User: The target is a DUF6894 domain-containing protein from Bradyrhizobium.

Target sequence: MVRYFFDIRDDTGLYADDEGLEFRTQREAEIEATQTLSGLARDLAGHEDRTDVAIEVRTDAGRVFQAALIFEPPTTKQ

Starting antibody Fv, numbered sequentially along each chain: VH: EVQLVQSGAEVKKPGSSVKVSCKASGYSIYLLNIHWVRQAPGQGLEWIGYISLNAGVTKYAQKFQGRVTLTSDKSTSTAYMELSSLRSEDTAVYYCARARRGKPVLDVWGQGTTVTVSS VL: DIQMTQSPSSLSASVGDRVTITCRASEHIDDKLSWYQQKPGKVPKLLIYNADNLEEGVPSRFSGSGSGTDFTLTISSLQPEDVATYYCQHRDGGIRTFGQGTRLEIK

Modelled complex:
């Protein structure tokens, strides 16, 4: 079991996870991060201007991976 | 707004089990841990355990290990607490409360579910 | 296996008094300490988190202080509606530990 921390970053700042969740494998943590991101993306799509959001995953040993939704607006025409 | 709505009062016999539900309404259930806390009549608050609604990851207080099972149904945003082998000292009000990523404090509480264990 | 011990177990005070309730952890817990208020017949309500952060909507007469092992909840001027039991709570990796509670009454 390894404890993974799932920090959330968006345009308003970093929301640190100082409690974490224990998983046996990094694959389980990847699934958690991906599912969290998809849920946040669904909520954001329904309410406001779209913004980038990332789930930055770390352990006590340091950063492991991140998952992000990046919205790149169209180029201004004219 | 986030609300936690619990199932109704239960009267149980010693040796049986009880299952209490806690439905979360609001958004971003993927950020939520649901904690269970009980309070026997005239007594203080006692932490039972938590479940992450999305991952189903659980942790139990040592005292309850082996008798409590926490589960979740993320399609209905509902957490469940099942306590088995009930004794009279399990008579209490059982609360669910949320903690969320970034602010892991119990800031929203359910209304409580009274469980009475009597012969 | 951390224990949280509150002092006093109960107290009576007059309206306008400064009230102090303490909570001691059996080992160093940094600032991972919250205070909850439970009025008679009501569900617990968060007052203070991370030792000294006032929850939104909580009156400014409430304050928290401390770090490490010794923590204090202060009510600067007691009001009649502050009759309640107050609990400290430690958090660690999802685990929660409550103090035994302090019952506050008006003289």
């Amino acid at each position: 079991m390894v404890r993974y921390f799932f920090d959330i970053r968006d345009d308003t700042g970093l929301y640190a996870d100082d409690e974490g969740l224990e998983f046996r494998t990094q694959r389980e943590a990847e699934i958690e991060a991906t599912q969290t991101l998809s849920g946040l993306a669904r909520d954001l799509a329904g309410h406001e201007d779209r913004t980038d959001v990332a789930i930055e995953v770390r352990t006590d040993a340091g950063r492991v991976f991140q998952a992000a939704l990046i919205f790149e607006p169209p180029t201004t025409k004219q | 707004e986030v609300q936690l709505v619990q199932s109704g009062a239960e009267v149980k016999k010693p040796g049986s089990s009880v299952k209490v539900s806690c439905k979360a309404s609001g958004y971003s259930i993927y950020l939520l841990n649901i904690h269970w806390v009980r309070q026997a009549p005239g007594q203080g608050l006692e932490w039972i355990g938590y479940i992450s609604l999305n991952a189903g990851v659980t942790k139990y207080a040592q005292k309850f290990q082996g008798r409590v099972t926490l589960t979740s149904d993320k399609s209905t945003s509902t957490a469940y607490m099942e306590l088995s082998s009930l004794r009279s000292e399990d008579t209490a009000v059982y609360y669910c409360a949320r903690a969320r990523r970034g602010k892991p404090v119990l800031d929203v509480w359910g209304q409580g579910t009274t469980v009475t264990v009597s012969s | 296996d951390i224990q949280m011990t509150q002092s006093p177990s109960s107290l009576s005070a007059s309206v306008g008094d400064r009230v102090t309730i303490t909570c001691r952890a059996s080992e160093h817990i940094d600032d991972k300490l919250s205070w909850y208020q439970q009025k008679p017949g009501k569900v617990p309500k968060l007052l203070i988190y991370n030792a000294d952060n006032l929850e939104e909507g909580v009156p400014s007469r409430f304050s928290g202080s401390g770090s490490g092992t010794d923590f204090t909840l202060t009510i600067s001027s007691l009001q009649p509606e502050d009759v309640a039991t107050y609990y400290c709570q430690h958090r660690d990796g999802g685990i929660r530990t409550f103090g035994q509670g302090t019952r506050l009454e008006i003289k």

Advisor: The structures and binding effects discussed here may be plausible, but all are computed rather than measured.

User: What does heavy-chain L31→T do in CDR-H1?

Advisor: Predicted binding is essentially unchanged. Leucine packs against target I8 and L40, whereas the shorter threonine only grazes target T36 and L40. That hydrophobic packing seems dispensable, but with nothing gained, the starting design remains the running best.

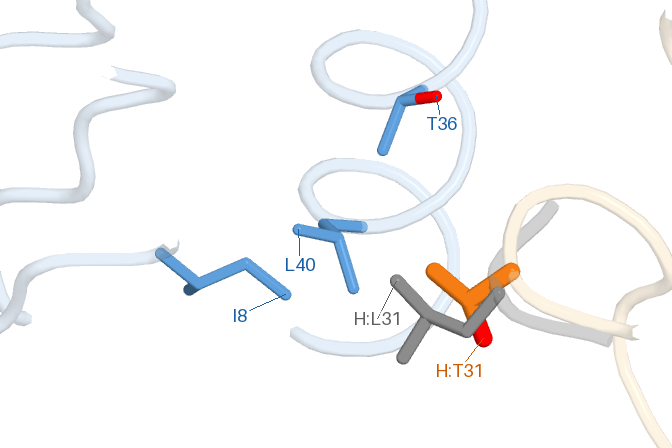
Heavy-chain L31→T near target I8, T36 and L40, with the old side chain gray, the new one orange and target residues blue. Throughout, dashed lines are the polar contacts of just the one model drawn; the text follows the consensus of the predictions, so the two can differ.

User: How about heavy-chain P104→Y in CDR-H3?

Advisor: This candidate comes out far behind in the prediction. Proline rests against target E19. Tyrosine keeps that contact and packs against and hydrogen-bonds to target D17, but heavy-chain R101 loses its own packing on D17. The large ring may displace the arginine, and the loop may miss proline's rigidity.

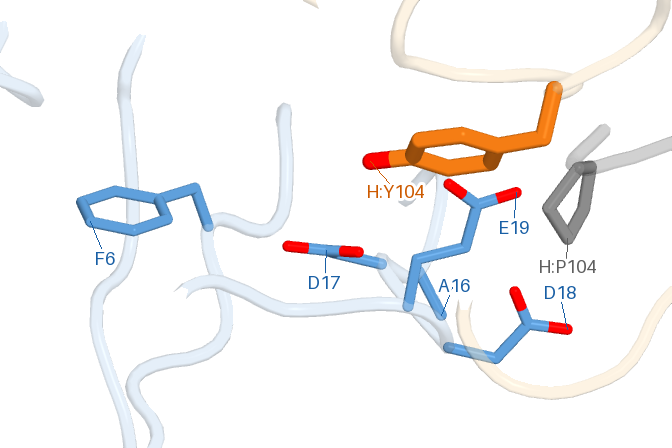
Heavy-chain P104→Y with target D17, D18 and E19.

User: And heavy-chain V57→L in CDR-H2?

Advisor: The predicted effect is strongly negative. Valine touches target strand residues L21 and F23, while leucine reaches only L21. Heavy-chain S52 also loses target L21, and heavy-chain A55 loses target F23. The longer side chain probably pushes the loop off this hydrophobic patch.

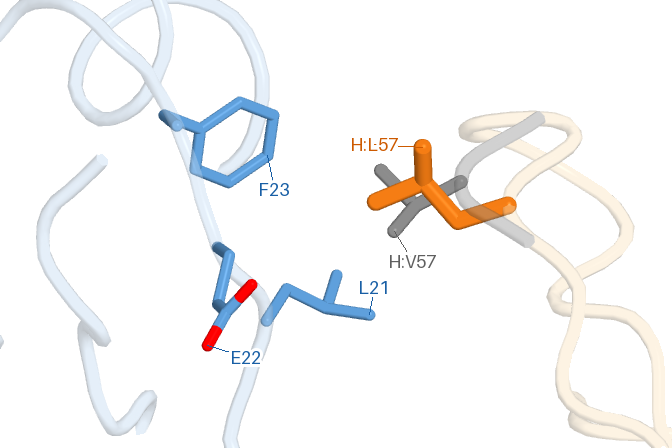
Heavy-chain V57→L beside target L21, E22 and F23.

User: What happens with light-chain G94→D in CDR-L3?

Advisor: It is predicted to impair binding greatly. Glycine just brushes target E19; aspartate packs against it and forms a salt bridge with target R3. Heavy-chain N33 gains a hydrogen bond to target E19 and heavy-chain K59 a salt bridge with target E22, but light-chain R91 loses its bridge to E19. Placing one carboxylate against another may cost more than the new pairs repay.

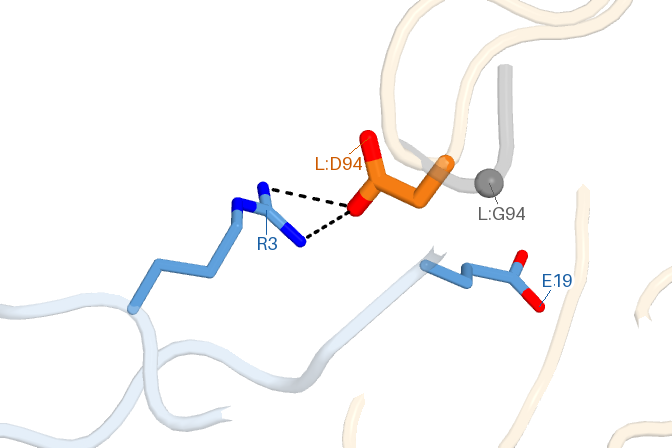
Light-chain G94→D with target R3 and E19.

User: What about heavy-chain Y50→L in CDR-H2?

Advisor: The candidate comes out behind in the prediction. Tyrosine only skims target G20 and L21, and leucine makes no lasting target contact. The salt bridge between light-chain R91 and target E19 disappears, suggesting that the aromatic ring helps position neighboring binder residues.

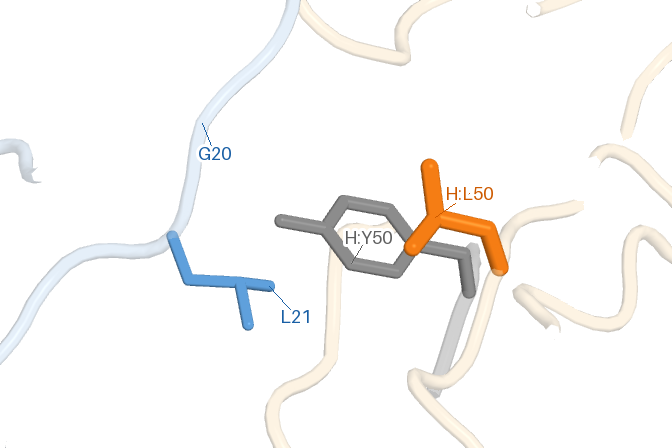
Heavy-chain Y50→L near target G20 and L21.

User: How does light-chain D92→K fare in CDR-L3?

Advisor: Its predicted effect is very negative. Neither side chain touches the target consistently, so the cause is presumably indirect. Heavy-chain K59 gains a salt bridge with target E22, while light-chain R91 loses the one with target E19. A positive charge next to R91 may disturb that arginine's placement.

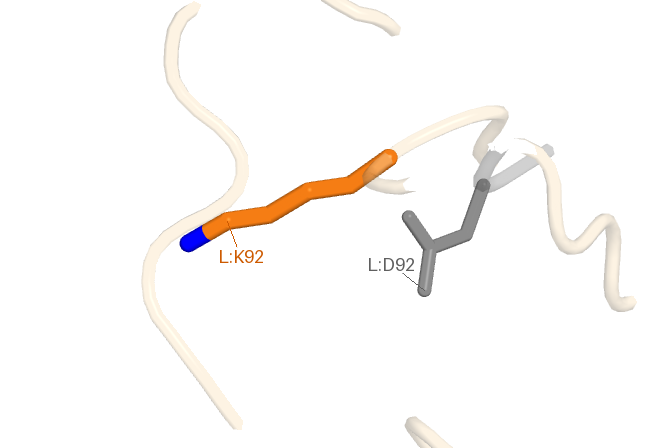
Light-chain D92→K, with no target residue close enough to be drawn.

User: What does heavy-chain R101→N do in CDR-H3?

Advisor: It comes out far behind in the prediction. Arginine packs against target F6, I8 and D17 and forms a salt bridge with target helix residue E32. With the short, neutral asparagine, the complex cannot be placed reliably, so no new contacts can be described. Lost reach and charge are plausible causes.

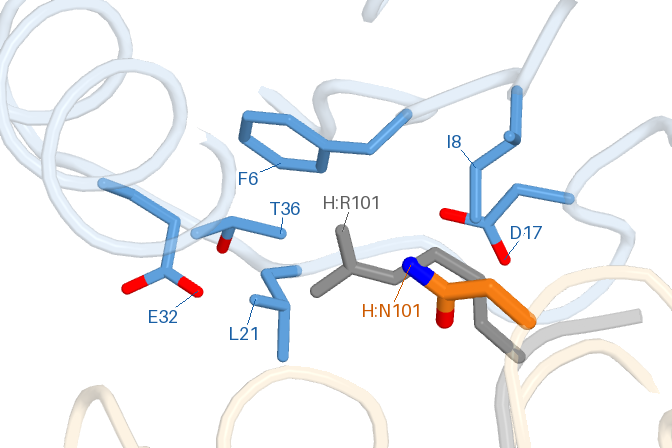
Heavy-chain R101→N with target F6, I8, D17 and E32.

User: And light-chain G93→L in CDR-L3?

Advisor: This substitution is predicted to improve binding. Glycine makes only glancing contact with target R3 and E19. Leucine packs against both and against target F5, and the backbones of light-chain L93 and G94 now hydrogen-bond to E19. The hydrophobic side chain seems to fill unused space while settling the loop. This candidate becomes the running best.

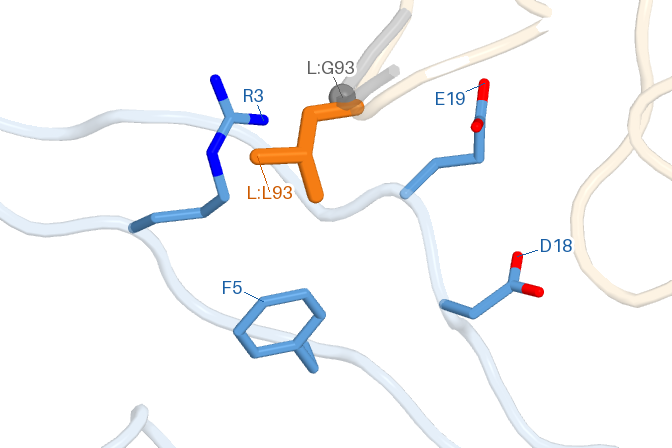
Light-chain G93→L with target R3, F5, D18 and E19.

User: With that in place, what about heavy-chain R101→S?

Advisor: The predicted effect is negative. In the running best, arginine packs against target F6 and D17, pairs with target E32 and hydrogen-bonds to target T36. Serine offers only a hydrogen bond to the F6 backbone. Heavy-chain L31 gains packing on target F6 and E32, which apparently cannot replace the long, charged side chain.

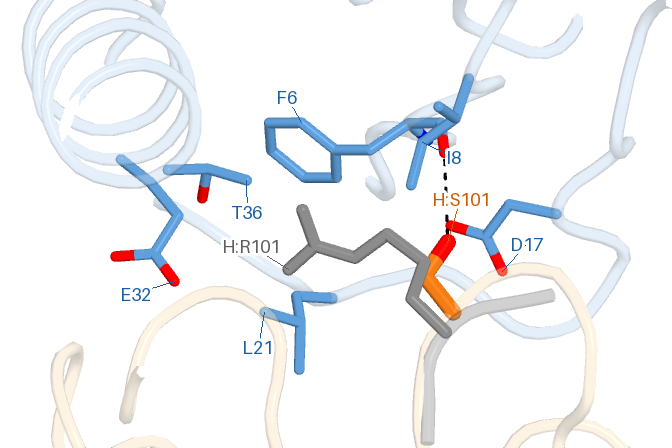
Heavy-chain R101→S with target F6, D17, E32 and T36.

User: What happens with heavy-chain S28→A in CDR-H1?

Advisor: It comes out ahead in the prediction. Serine, which hydrogen-bonds to target D43 in the starting design, hardly touches it in the running best, and the same goes for alanine. The gain appears nearby: heavy-chain Y30 now packs against target L40 and hydrogen-bonds to the backbone of target G39 and L40. Removing the hydroxyl may let the loop sit better against this helix. The running best now carries this substitution and light-chain G93→L.

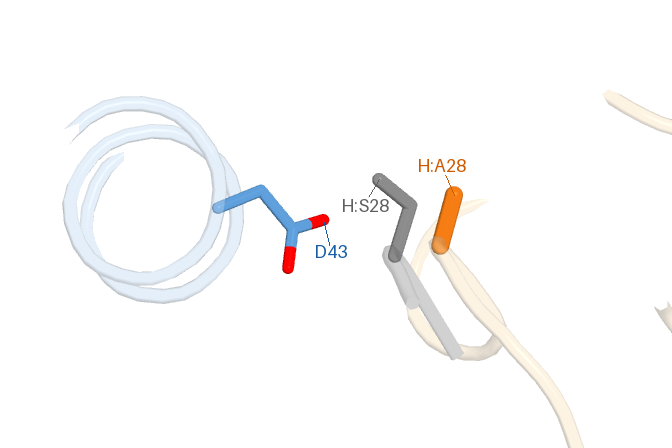
Heavy-chain S28→A near target D43.

User: How about heavy-chain P104→S?

Advisor: It is predicted to impair binding. Serine contacts target D18 instead of proline's partner E19, and the binder shifts on the target. Heavy-chain I29 picks up target I8 and L40. Heavy-chain Y30 reaches target Y15, but loses its packing on target G39 and its hydrogen bonds to the G39 and L40 backbone. Together with the tyrosine result, this suggests that proline holds CDR-H3 in a useful shape.

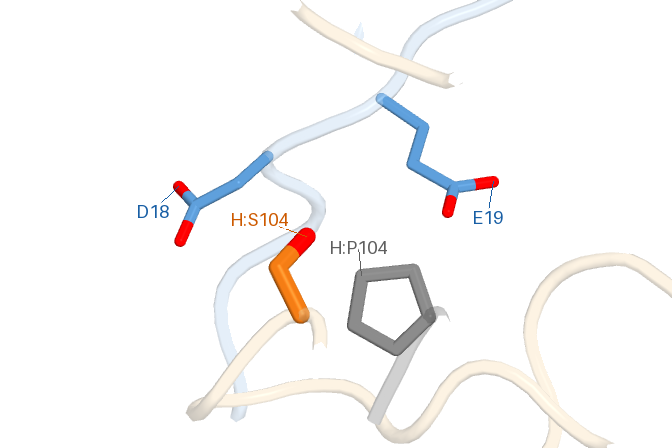
Heavy-chain P104→S with target D18 and E19.

User: What does light-chain D92→N do?

Advisor: The predicted effect is about neutral, and the running best stays as it is. Both side chains lie at the fringe of target E19. The negative charge seems unnecessary, so lysine's earlier penalty more likely reflects its positive charge or length, though that candidate has a different background.

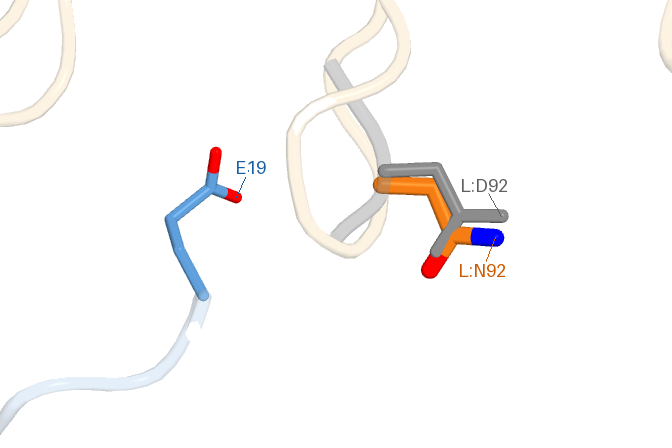
Light-chain D92→N near target E19.

User: And heavy-chain A55→H in CDR-H2?

Advisor: This candidate falls far behind in the prediction. Alanine's methyl group sits against target F23, whereas histidine yields no dependable model of the complex. The larger, more polar ring probably does not fit this close hydrophobic contact.

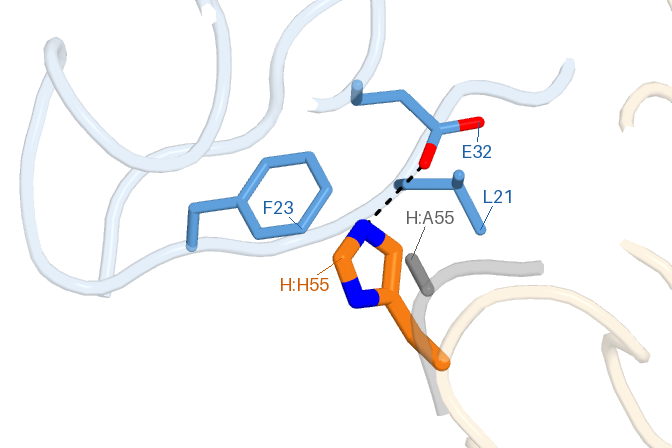
Heavy-chain A55→H with target L21, F23 and E32.

User: What about heavy-chain R101→L?

Advisor: It is predicted to impair binding severely. Leucine retains arginine's packing on target F6, I8 and D17, but neither the salt bridge with target E32 nor the hydrogen bond to target T36. The heavy-chain A28 backbone gains a hydrogen bond to target D43, while heavy-chain Y30 loses its bond to target L40, heavy-chain L31 leaves target I8, and light-chain L93 leaves target F5. Packing alone appears insufficient here.

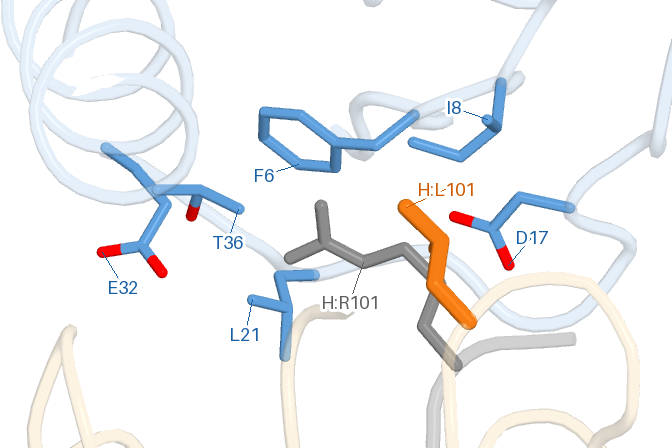
Heavy-chain R101→L with target F6, I8, D17, E32 and T36.

User: How does heavy-chain R101→W fare?

Advisor: The predicted effect is strongly negative. Tryptophan packs against target I8, Y15 and D17 and hydrogen-bonds to the target F6 backbone, but lacks arginine's links to target E32 and T36. Heavy-chain L31 trades target I8 for T36, heavy-chain Y30 loses packing on target D43, and heavy-chain framework residue K74 loses its hydrogen bond to target Q35. Bulk seems no substitute for a charged tip that reaches the helix.

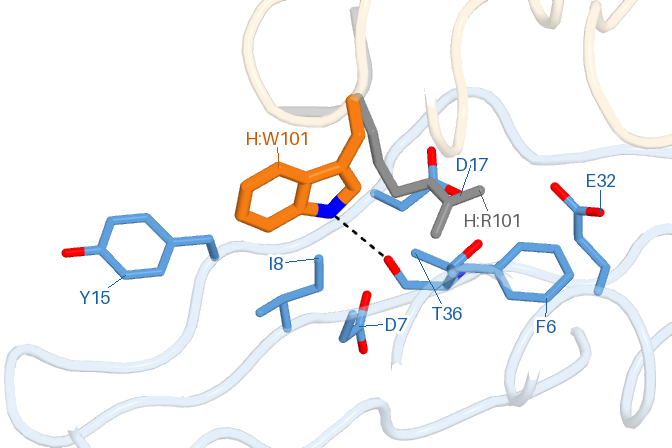
Heavy-chain R101→W with target F6, I8, Y15, D17, E32 and T36.

User: Which design is best overall, and what does this target want from a binder?

Advisor: The best combines light-chain G93→L with heavy-chain S28→A. It comes out far ahead of the start in the prediction, with a confidently modelled interface.

Final sequence: VH: EVQLVQSGAEVKKPGSSVKVSCKASGYAIYLLNIHWVRQAPGQGLEWIGYISLNAGVTKYAQKFQGRVTLTSDKSTSTAYMELSSLRSEDTAVYYCARARRGKPVLDVWGQGTTVTVSS VL: DIQMTQSPSSLSASVGDRVTITCRASEHIDDKLSWYQQKPGKVPKLLIYNADNLEEGVPSRFSGSGSGTDFTLTISSLQPEDVATYYCQHRDLGIRTFGQGTRLEIK

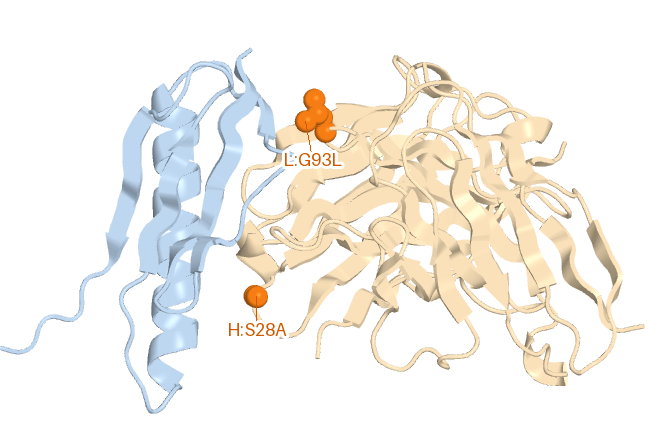
The whole final complex, with the target pale blue, the binder pale orange and the side chains that differ from the start as orange spheres.

The predictions favor arginine at heavy-chain 101, lying against target F6, I8 and D17 while bonding to E32 and T36. Every replacement tried there falls behind, as do both replacements of the nearby heavy-chain P104.

The target's acidic D18 and E19 are met by light-chain K32, R91 and R96, with the help of backbone hydrogen bonds from light-chain L93 and G94. Here the predictions favor hydrophobic leucine at light-chain 93, against target R3 and F5, and glycine over aspartate at 94. Light-chain 92 accepts aspartate or asparagine, but lysine is disfavored.

Target L21 and F23 appear to suit compact side chains, namely heavy-chain A55 and V57, with aromatic Y50 as likely support. Along the target helix, alanine at heavy-chain 28 accompanies a closer fit of heavy-chain Y30 against G39 and L40, while heavy-chain 31 tolerates threonine. Heavy-chain N54 and K74 hydrogen-bond to target Q35, though no candidate changes them.

Overall, the predictions argue against enlarging side chains that already fit closely, and against gaining new contacts at the expense of the salt bridges to target E19 and E32.